Substitutions in a nanobody against cyclic pyranopterin monophosphate synthase

The target is cyclic pyranopterin monophosphate synthase: MQPLRMIDVGDKPVTRRMARASGLIRAQPATIVRLAAGNLEKGDALTAAHFAGVMAAKQTSTLVPLCHPLPLDAVELALTICGPEYVSIEATVRATTRTGVEMEALCAVTAAALTIYDMCKSIDRTMSIESIRLEEKTGGIRGNFLRS

The starting nanobody is: EVQVVESGGGLVQPGGSLRLSCAASGFGFTYRKASIGWYRQAPGNQHERVAIIDSRGSTNYPDSVKGRFTISRDNAKNTGYLQMNSLKSEDTAVYYCATEVRNPRGFKVIYWGQGTQVTVSS

Folding the sequences together gives this model.
């Protein structure tokens, strides 16, 4: 049995790192209309999701136990209503650190999607969170990634 | 209600031309404020943007199509166009129109069409 461990990154160079992640939440068209209007019972879900994503990026190491706690330089979320059936979520995270920020970007997308789910679940029980994935990362010594 | 529909695809010989149309409905007055984009996808590839025109008529093209493709819009007909000249076999793809607006709360809203096939072969 291999023991769990957090990888020692102390010898890695400090570099400017970026990661971009995406995902979507699919919902019924009537739910998308309510999301766009910001008139759900619990309030403006898109604004709440944006904030939740930012907060989750900052707290990634509390959710993903072997991730290093990292000071972040920026967290940017973009929520796009892709009519009529889904909201696209994209998160970009930047840091000047010894390890990448792809988990921070993925956590931001995930938390934003969960927040939309929670705020819409009373009117739409059929939603699905889909296609959470890394799109791009840069700044690591092993090279960049761009999804094809 | 809100719909975007592409048309004008087909089979054409290398060096030929096609004009794609992107008919939008259900936008009302917000169409004049929209950005219209054309994207393409060949099998096994990511979507590539091939043209965009904003609400002020400003356009942008990647080097792969610059000089050969021209995007335009007719706000009176709620329709965007992509004129494709000097077509090459590598232009073979499904072409998608996207119409992007901002809602009153500032969130981006994008509507995609179903795609139209363009095939360039001899």
């Amino acid at each position: 049995m291999q023991p769990l461990r957090m990888i020692d990154v102390g010898d890695k160079p400090v570099t400017r790192r970026m990661a971009r992640a995406s995902g979507l939440i699919r919902a019924q068209p009537a739910t998308i209309v309510r999301l766009a209007a910001g008139n759900l019972e619990k309030g403006d879900a898109l604004t709440a999701a944006h904030f939740a994503g930012v907060m989750a990026a900052k707290q990634t190491s509390t959710l993903v136990p072997l991730c290093h706690p990292l000071p972040l330089d920026a967290v940017e979320l973009a929520l796009t209503i892709c009519g009529p059936e889904y909201v696209s979520i994209e998160a970009t995270v930047r840091a000047t650190t010894r390890t990448g920020v792809e988990m921070e970007a993925l956590c931001a997308v995930t938390a934003a999607a969960l927040t939309i789910y929670d705020m819409c679940k009373s009117i739409d029980r059929t939603m699905s969170i889909e296609s959470i994935r890394l799109e791009e990362k840069t700044g690591g010594i092993r090279g960049n990634f761009l999804r094809s | 209600e809100v719909q975007v529909v592409e048309s004008g695809g087909g089979l054409v010989q290398p060096g030929g031309s096609l004009r794609l149309s992107c008919a939008a409905s259900g936008f009302g007055f917000t169409y004049r404020k929209a950005s219209i984009g054309w994207y393409r996808q060949a099998p096994g590839n990511q979507h590539e943007r091939v043209a965009i025109i904003d609400s002020r008529g400003s356009t942008n093209y990647p080097d792969s199509v610059k000089g050969r493709f021209t995007i335009s819009r007719d706000n009176a007909k709620n329709t965007g166009y992509l004129q494709m000249n000097s077509l090459k076999s590598e232009d073979t793809a499904v072409y998608y129109c996207a119409t992007e607006v901002r809602n009153p709360r500032g969130f981006k809203v994008i509507y995609w069409g179903q795609g139209t096939q363009v095939t360039v072969s001899s």

All structures and binding changes here are computed predictions, and none has been checked by measurement.

Step 1. What does K108Q+Y111A do? In the binder's CDR3 loop, K108 rests on target T80 and shares a backbone hydrogen bond with target I81, while Y111 lies against target G83.

Result: The pair is predicted to be harmful, and the starting design remains the parent sequence. The variant cannot be placed reliably on the target, and neither substitution can be blamed alone.

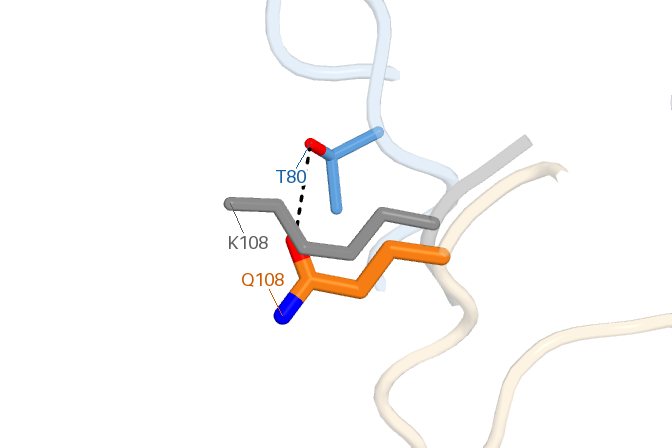
K108Q beside target T80, with the old side chain in gray, the new one in orange and target residues in blue. Throughout, dashed lines are the polar contacts of just the one model drawn; a bond that most other predictions lack is treated as absent in the text.

Step 2. How does R105F fare? Binder R105, also in CDR3, hydrogen-bonds to the backbone of target L35 and A36 and forms a salt bridge with target D44.

Result: It underperforms in silico and is dropped. Its binding position is uncertain, but losing the charge and hydrogen bonds probably matters in this parent sequence.

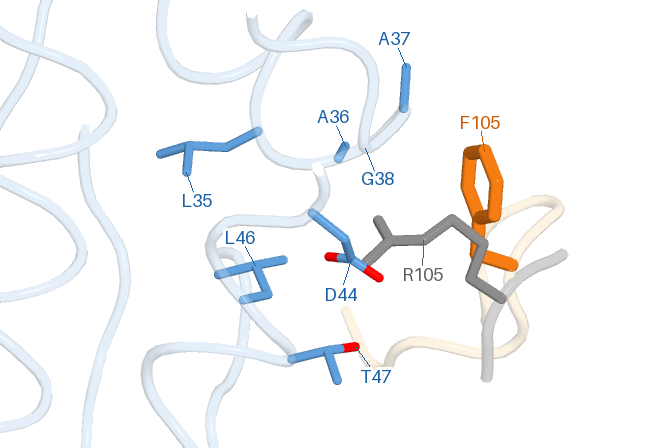
R105F overlaid on the parent sequence's pose, near target L35, A36 and D44.

Step 3. What happens with K108T? A short, branched side chain replaces the binder lysine that lies on target T80.

Result: Predicted to be damaging, it is set aside. No dependable structure emerges, so contacts cannot explain why threonine, usually comfortable in strands, does poorly.

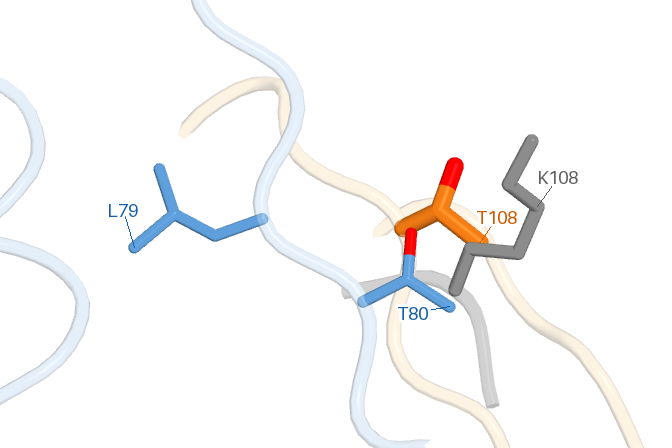
K108T beside target L79 and T80.

Step 4. What comes of R105L+I110F? Binder R105 pairs with target D44, while binder I110 touches target T80 and C82 and makes backbone hydrogen bonds with I81 and G83 of the same strand.

Result: The combination underperforms in silico and is discarded, with no trustworthy placement. Lost charge or added bulk could be responsible.

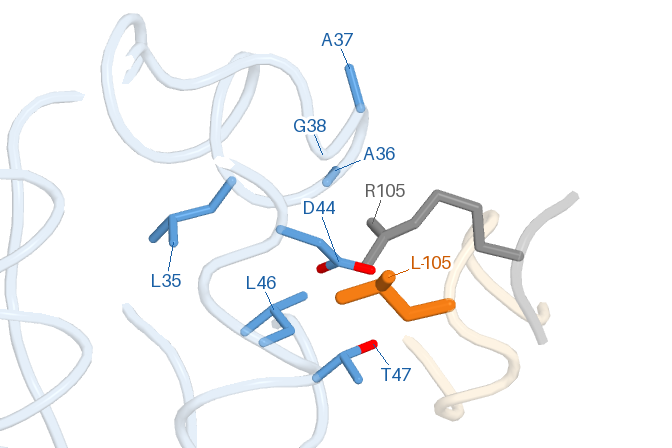
R105L overlaid on the parent sequence's pose, near target L35, A36 and D44.

Step 5. What is the effect of R105K? Lysine keeps the positive charge that the binder's arginine presents to target D44.

Result: The substitution is predicted to be harmless, performing about as well as the parent sequence, which stays. K105 only grazes target D44, so a nearby positive charge may be enough here.

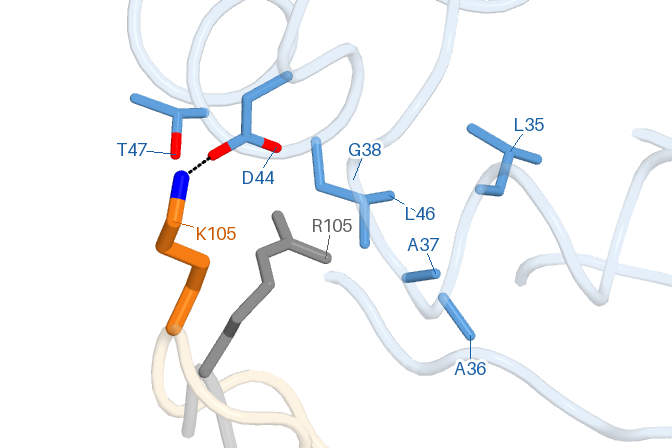
R105K near target L35, A36 and D44.

Step 6. How does F107L compare? The aromatic ring of binder F107, in CDR3, sits against L46 in a target helix.

Result: Leucine is predicted to be harmful and is not kept. Its contacts cannot be assigned, but the outcome suggests that hydrophobicity alone is insufficient here.

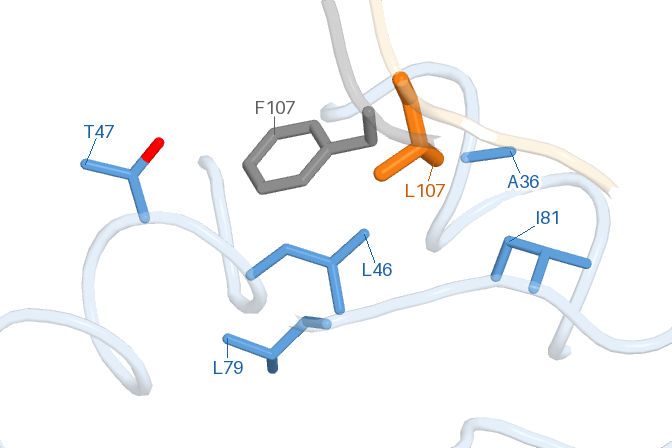
F107L near target L46, T47 and L79.

Step 7. What does R105K+Y111Q do? It alters both the binder arginine at target D44 and the binder tyrosine on target G83.

Result: This variant underperforms in silico, lacks a clear binding position and is dropped. Since R105K alone is tolerated, losing the ring at 111 is the likelier cause.

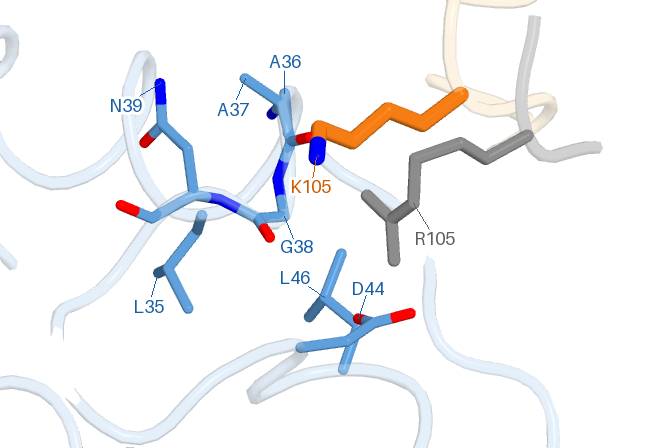
R105K overlaid on the parent sequence's pose, near target A36, G38 and D44.

Step 8. What follows from V109N? Binder V109, in CDR3, makes a nonpolar contact with target I81.

Result: Asparagine is predicted to be damaging, so valine stays. The modelled complex is unreliable, though a polar amide plausibly makes a poor neighbour for isoleucine.

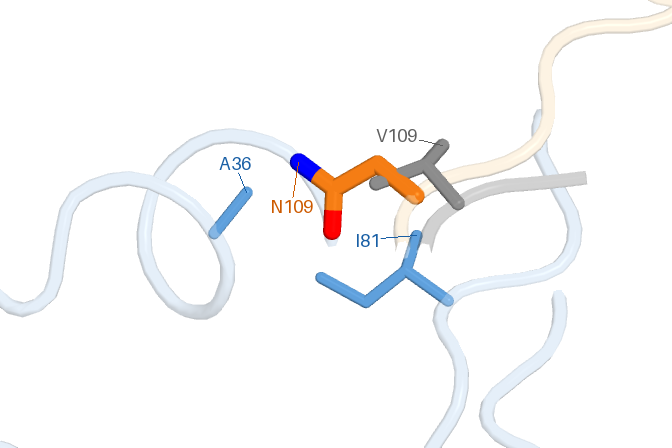
V109N near target A36 and I81.

Step 9. How does K108H+Y111H fare? Histidines replace the binder residues resting on target T80 and G83.

Result: The pair underperforms in silico and is left behind. No convincing arrangement is found, and the two effects cannot be separated.

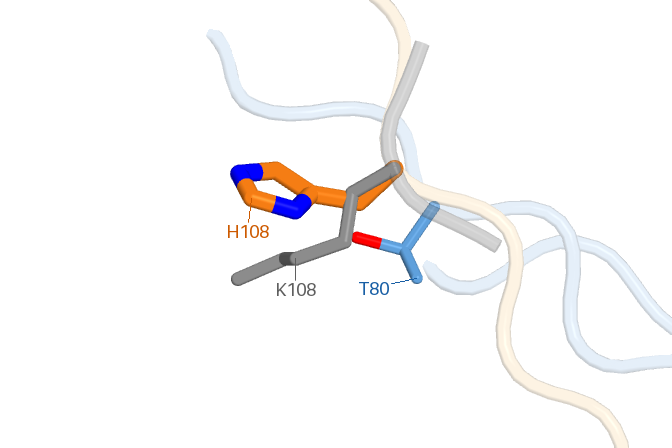
K108H beside target T80.

Step 10. What about R105H? The binder's arginine reaches both target D44 and the backbone of target L35 and A36.

Result: Histidine is predicted to be harmful, and the parent sequence stands. The placement is doubtful, but a shorter, mostly neutral side chain probably cannot reproduce those interactions.

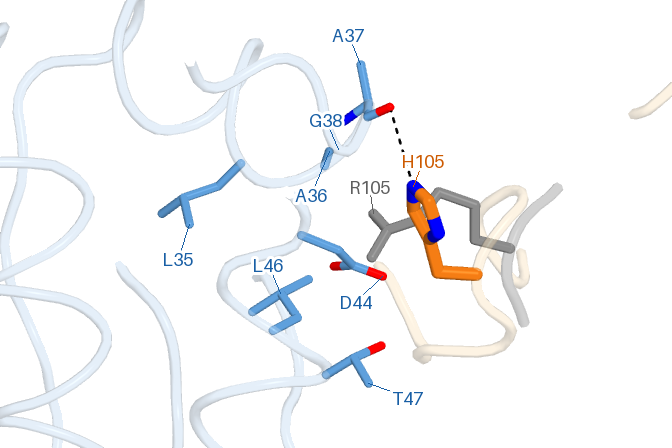
R105H near target L35, A36 and D44.

Step 11. What happens with Y111W? The binder's tyrosine touches target G83, at the end of a strand.

Result: Tryptophan outperforms in silico by a wide margin, and this variant becomes the parent sequence. W111 covers target G83 and P84 and reaches I32 and V33 on a target helix. In the binder's framework, W112 gains a backbone hydrogen bond with target G83, while Q46 stops resting on target S148. The larger ring appears to bridge nonpolar surfaces of helix and strand.

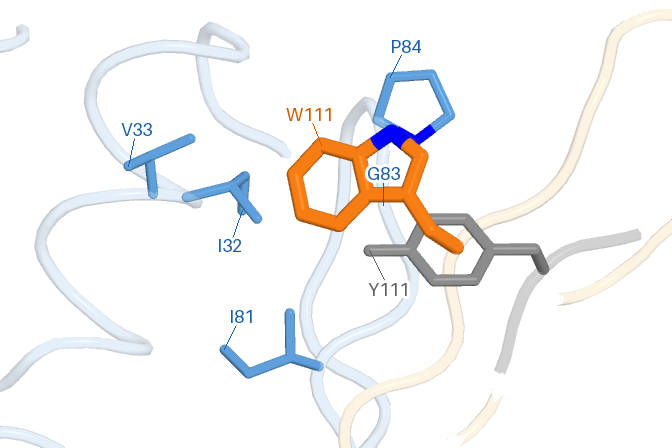
Y111W among target I32, V33, G83 and P84.

Step 12. What does F107M do? In the current parent sequence, binder F107 contacts target L46, T47 and L79.

Result: It is predicted to be severely damaging and is rejected. M107 retains only target L46. Binder W111 loses target I32 and V33, and binder R105 no longer lies against target D44, although binder Q46 regains target S148. A flexible chain may brace the loop less well than a ring.

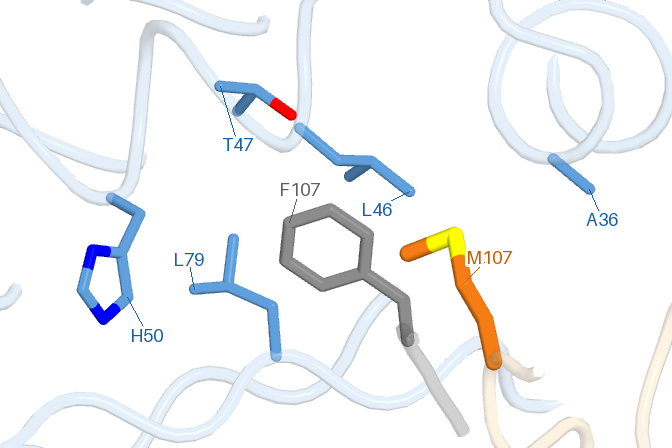
F107M near target L46, T47 and L79.

Step 13. How does V109Y compare? An aromatic side chain replaces the binder valine that meets target I81.

Result: The variant underperforms badly in silico and is discarded. It finds no reliable placement, perhaps because tyrosine is too large for this space.

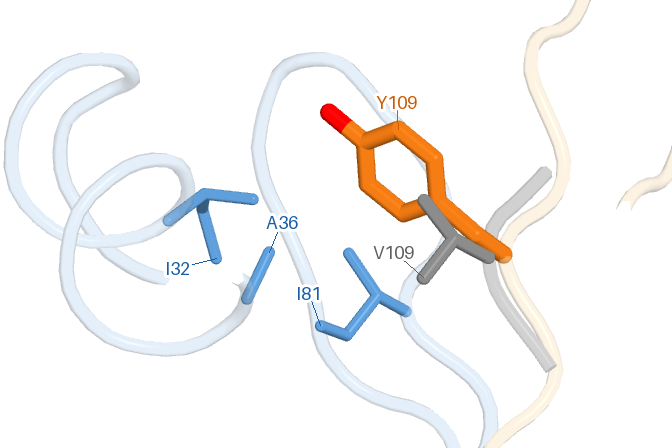
V109Y near target I32, A36 and I81.

Step 14. What is the effect of F107H? The binder's phenylalanine lies against target L46, T47 and L79.

Result: Histidine is predicted to be helpful and joins W111 in the parent sequence. H107 stays on target L46 and T47, trades L79 for D44, and hydrogen-bonds to D44 and T47. A polar ring probably suits this partly polar patch by combining a flat shape with hydrogen bonding.

Its neighbours adjust too. Binder N103 settles on target A36 and bonds to the backbone of target L35. Binder R105 bonds to the backbone of target G38 instead of A36 and loses its salt bridge with target D44.

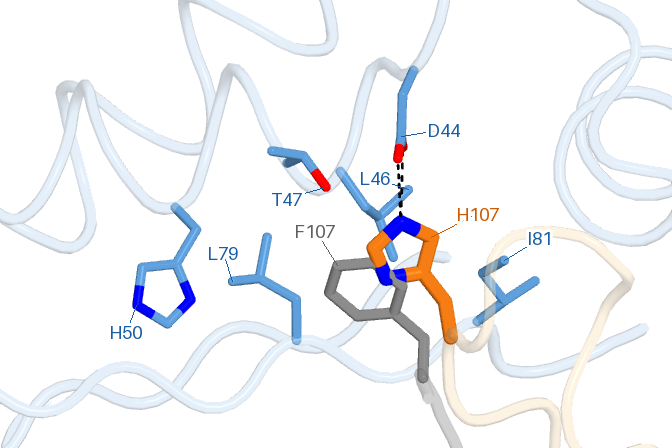
F107H near target D44, L46 and T47.

Step 15. What comes of R105T? Binder R105 now rests on target loop residues G38 and D44 and hydrogen-bonds to the G38 backbone.

Result: Threonine underperforms in silico and is not carried forward. T105 touches and hydrogen-bonds to target D44, but binder H107 loses its own bond there, and binder N103 loses its newly gained contacts. Threonine may compete with histidine for D44 while being too short to cover G38.

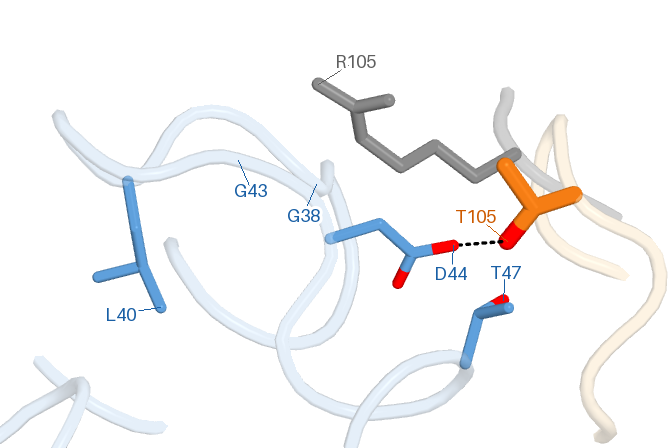
R105T near target G38, D44 and T47.

Step 16. What does W111F do? The binder's tryptophan spans target I32, V33, G83 and P84.

Result: Phenylalanine is predicted to be very harmful, so tryptophan stays. F111 holds no consistent contact and the binder shifts. Its N103 loses contacts with target L35 and A36, and its H107 no longer rests on target T47, while its Q46 returns to target S148. A single ring seems too small to anchor this end of the loop.

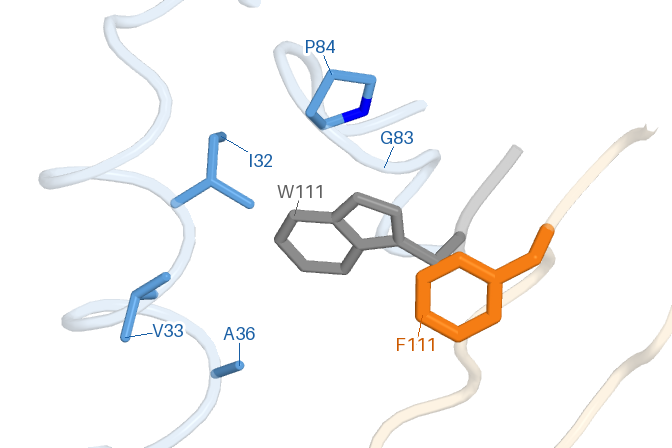
W111F near target I32, V33, G83 and P84.

Step 17. How does N103S+R105F fare? In CDR3, binder N103 hydrogen-bonds to the backbone of target L35 and A36, and binder R105 lies on target G38 and D44.

Result: The pair is predicted to be advantageous and is kept. S103 only brushes target A36, while F105 covers target G38 and D44 without arginine's hydrogen bond. These contacts do not readily explain the gain, and neither substitution can take sole credit. R105F underperforms in step 2, so context seems to matter: with the salt bridge already gone, the charge may be dispensable.

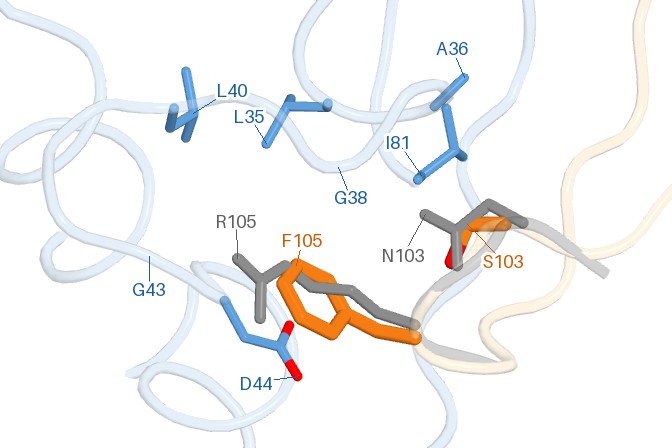
N103S+R105F near target L35, A36, G38 and D44.

The best design carries N103S+R105F+F107H+Y111W and far outperforms the starting nanobody in silico: EVQVVESGGGLVQPGGSLRLSCAASGFGFTYRKASIGWYRQAPGNQHERVAIIDSRGSTNYPDSVKGRFTISRDNAKNTGYLQMNSLKSEDTAVYYCATEVRSPFGHKVIWWGQGTQVTVSS

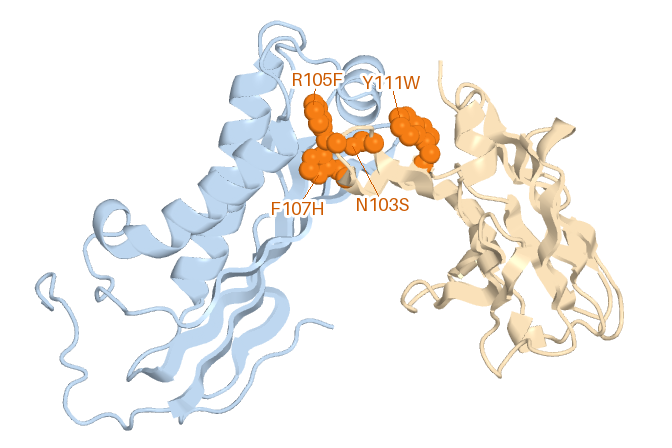
The whole final complex, with the target in pale blue, the binder in pale orange and side chains that differ from the start as orange spheres.

The predictions favor a binder whose backbone at 108, 110 and 112 pairs with the target strand at I81 and G83. Along that stretch they favor keeping binder K108 and I110 over target T80, and a small nonpolar valine at 109 against target A36 and I81. The largest predicted gain comes from tryptophan at binder position 111, reaching target I32, V33 and P84. Position 107 does best with a ring, especially histidine bonding to target D44 and T47.

Binder position 105 depends on its surroundings: a positive charge is favored in the starting loop, whereas phenylalanine does well alongside S103, H107 and W111. The predictions argue against smaller residues at 111, leucine or methionine at 107, polar or bulky residues at 109, and threonine at 105 or 108.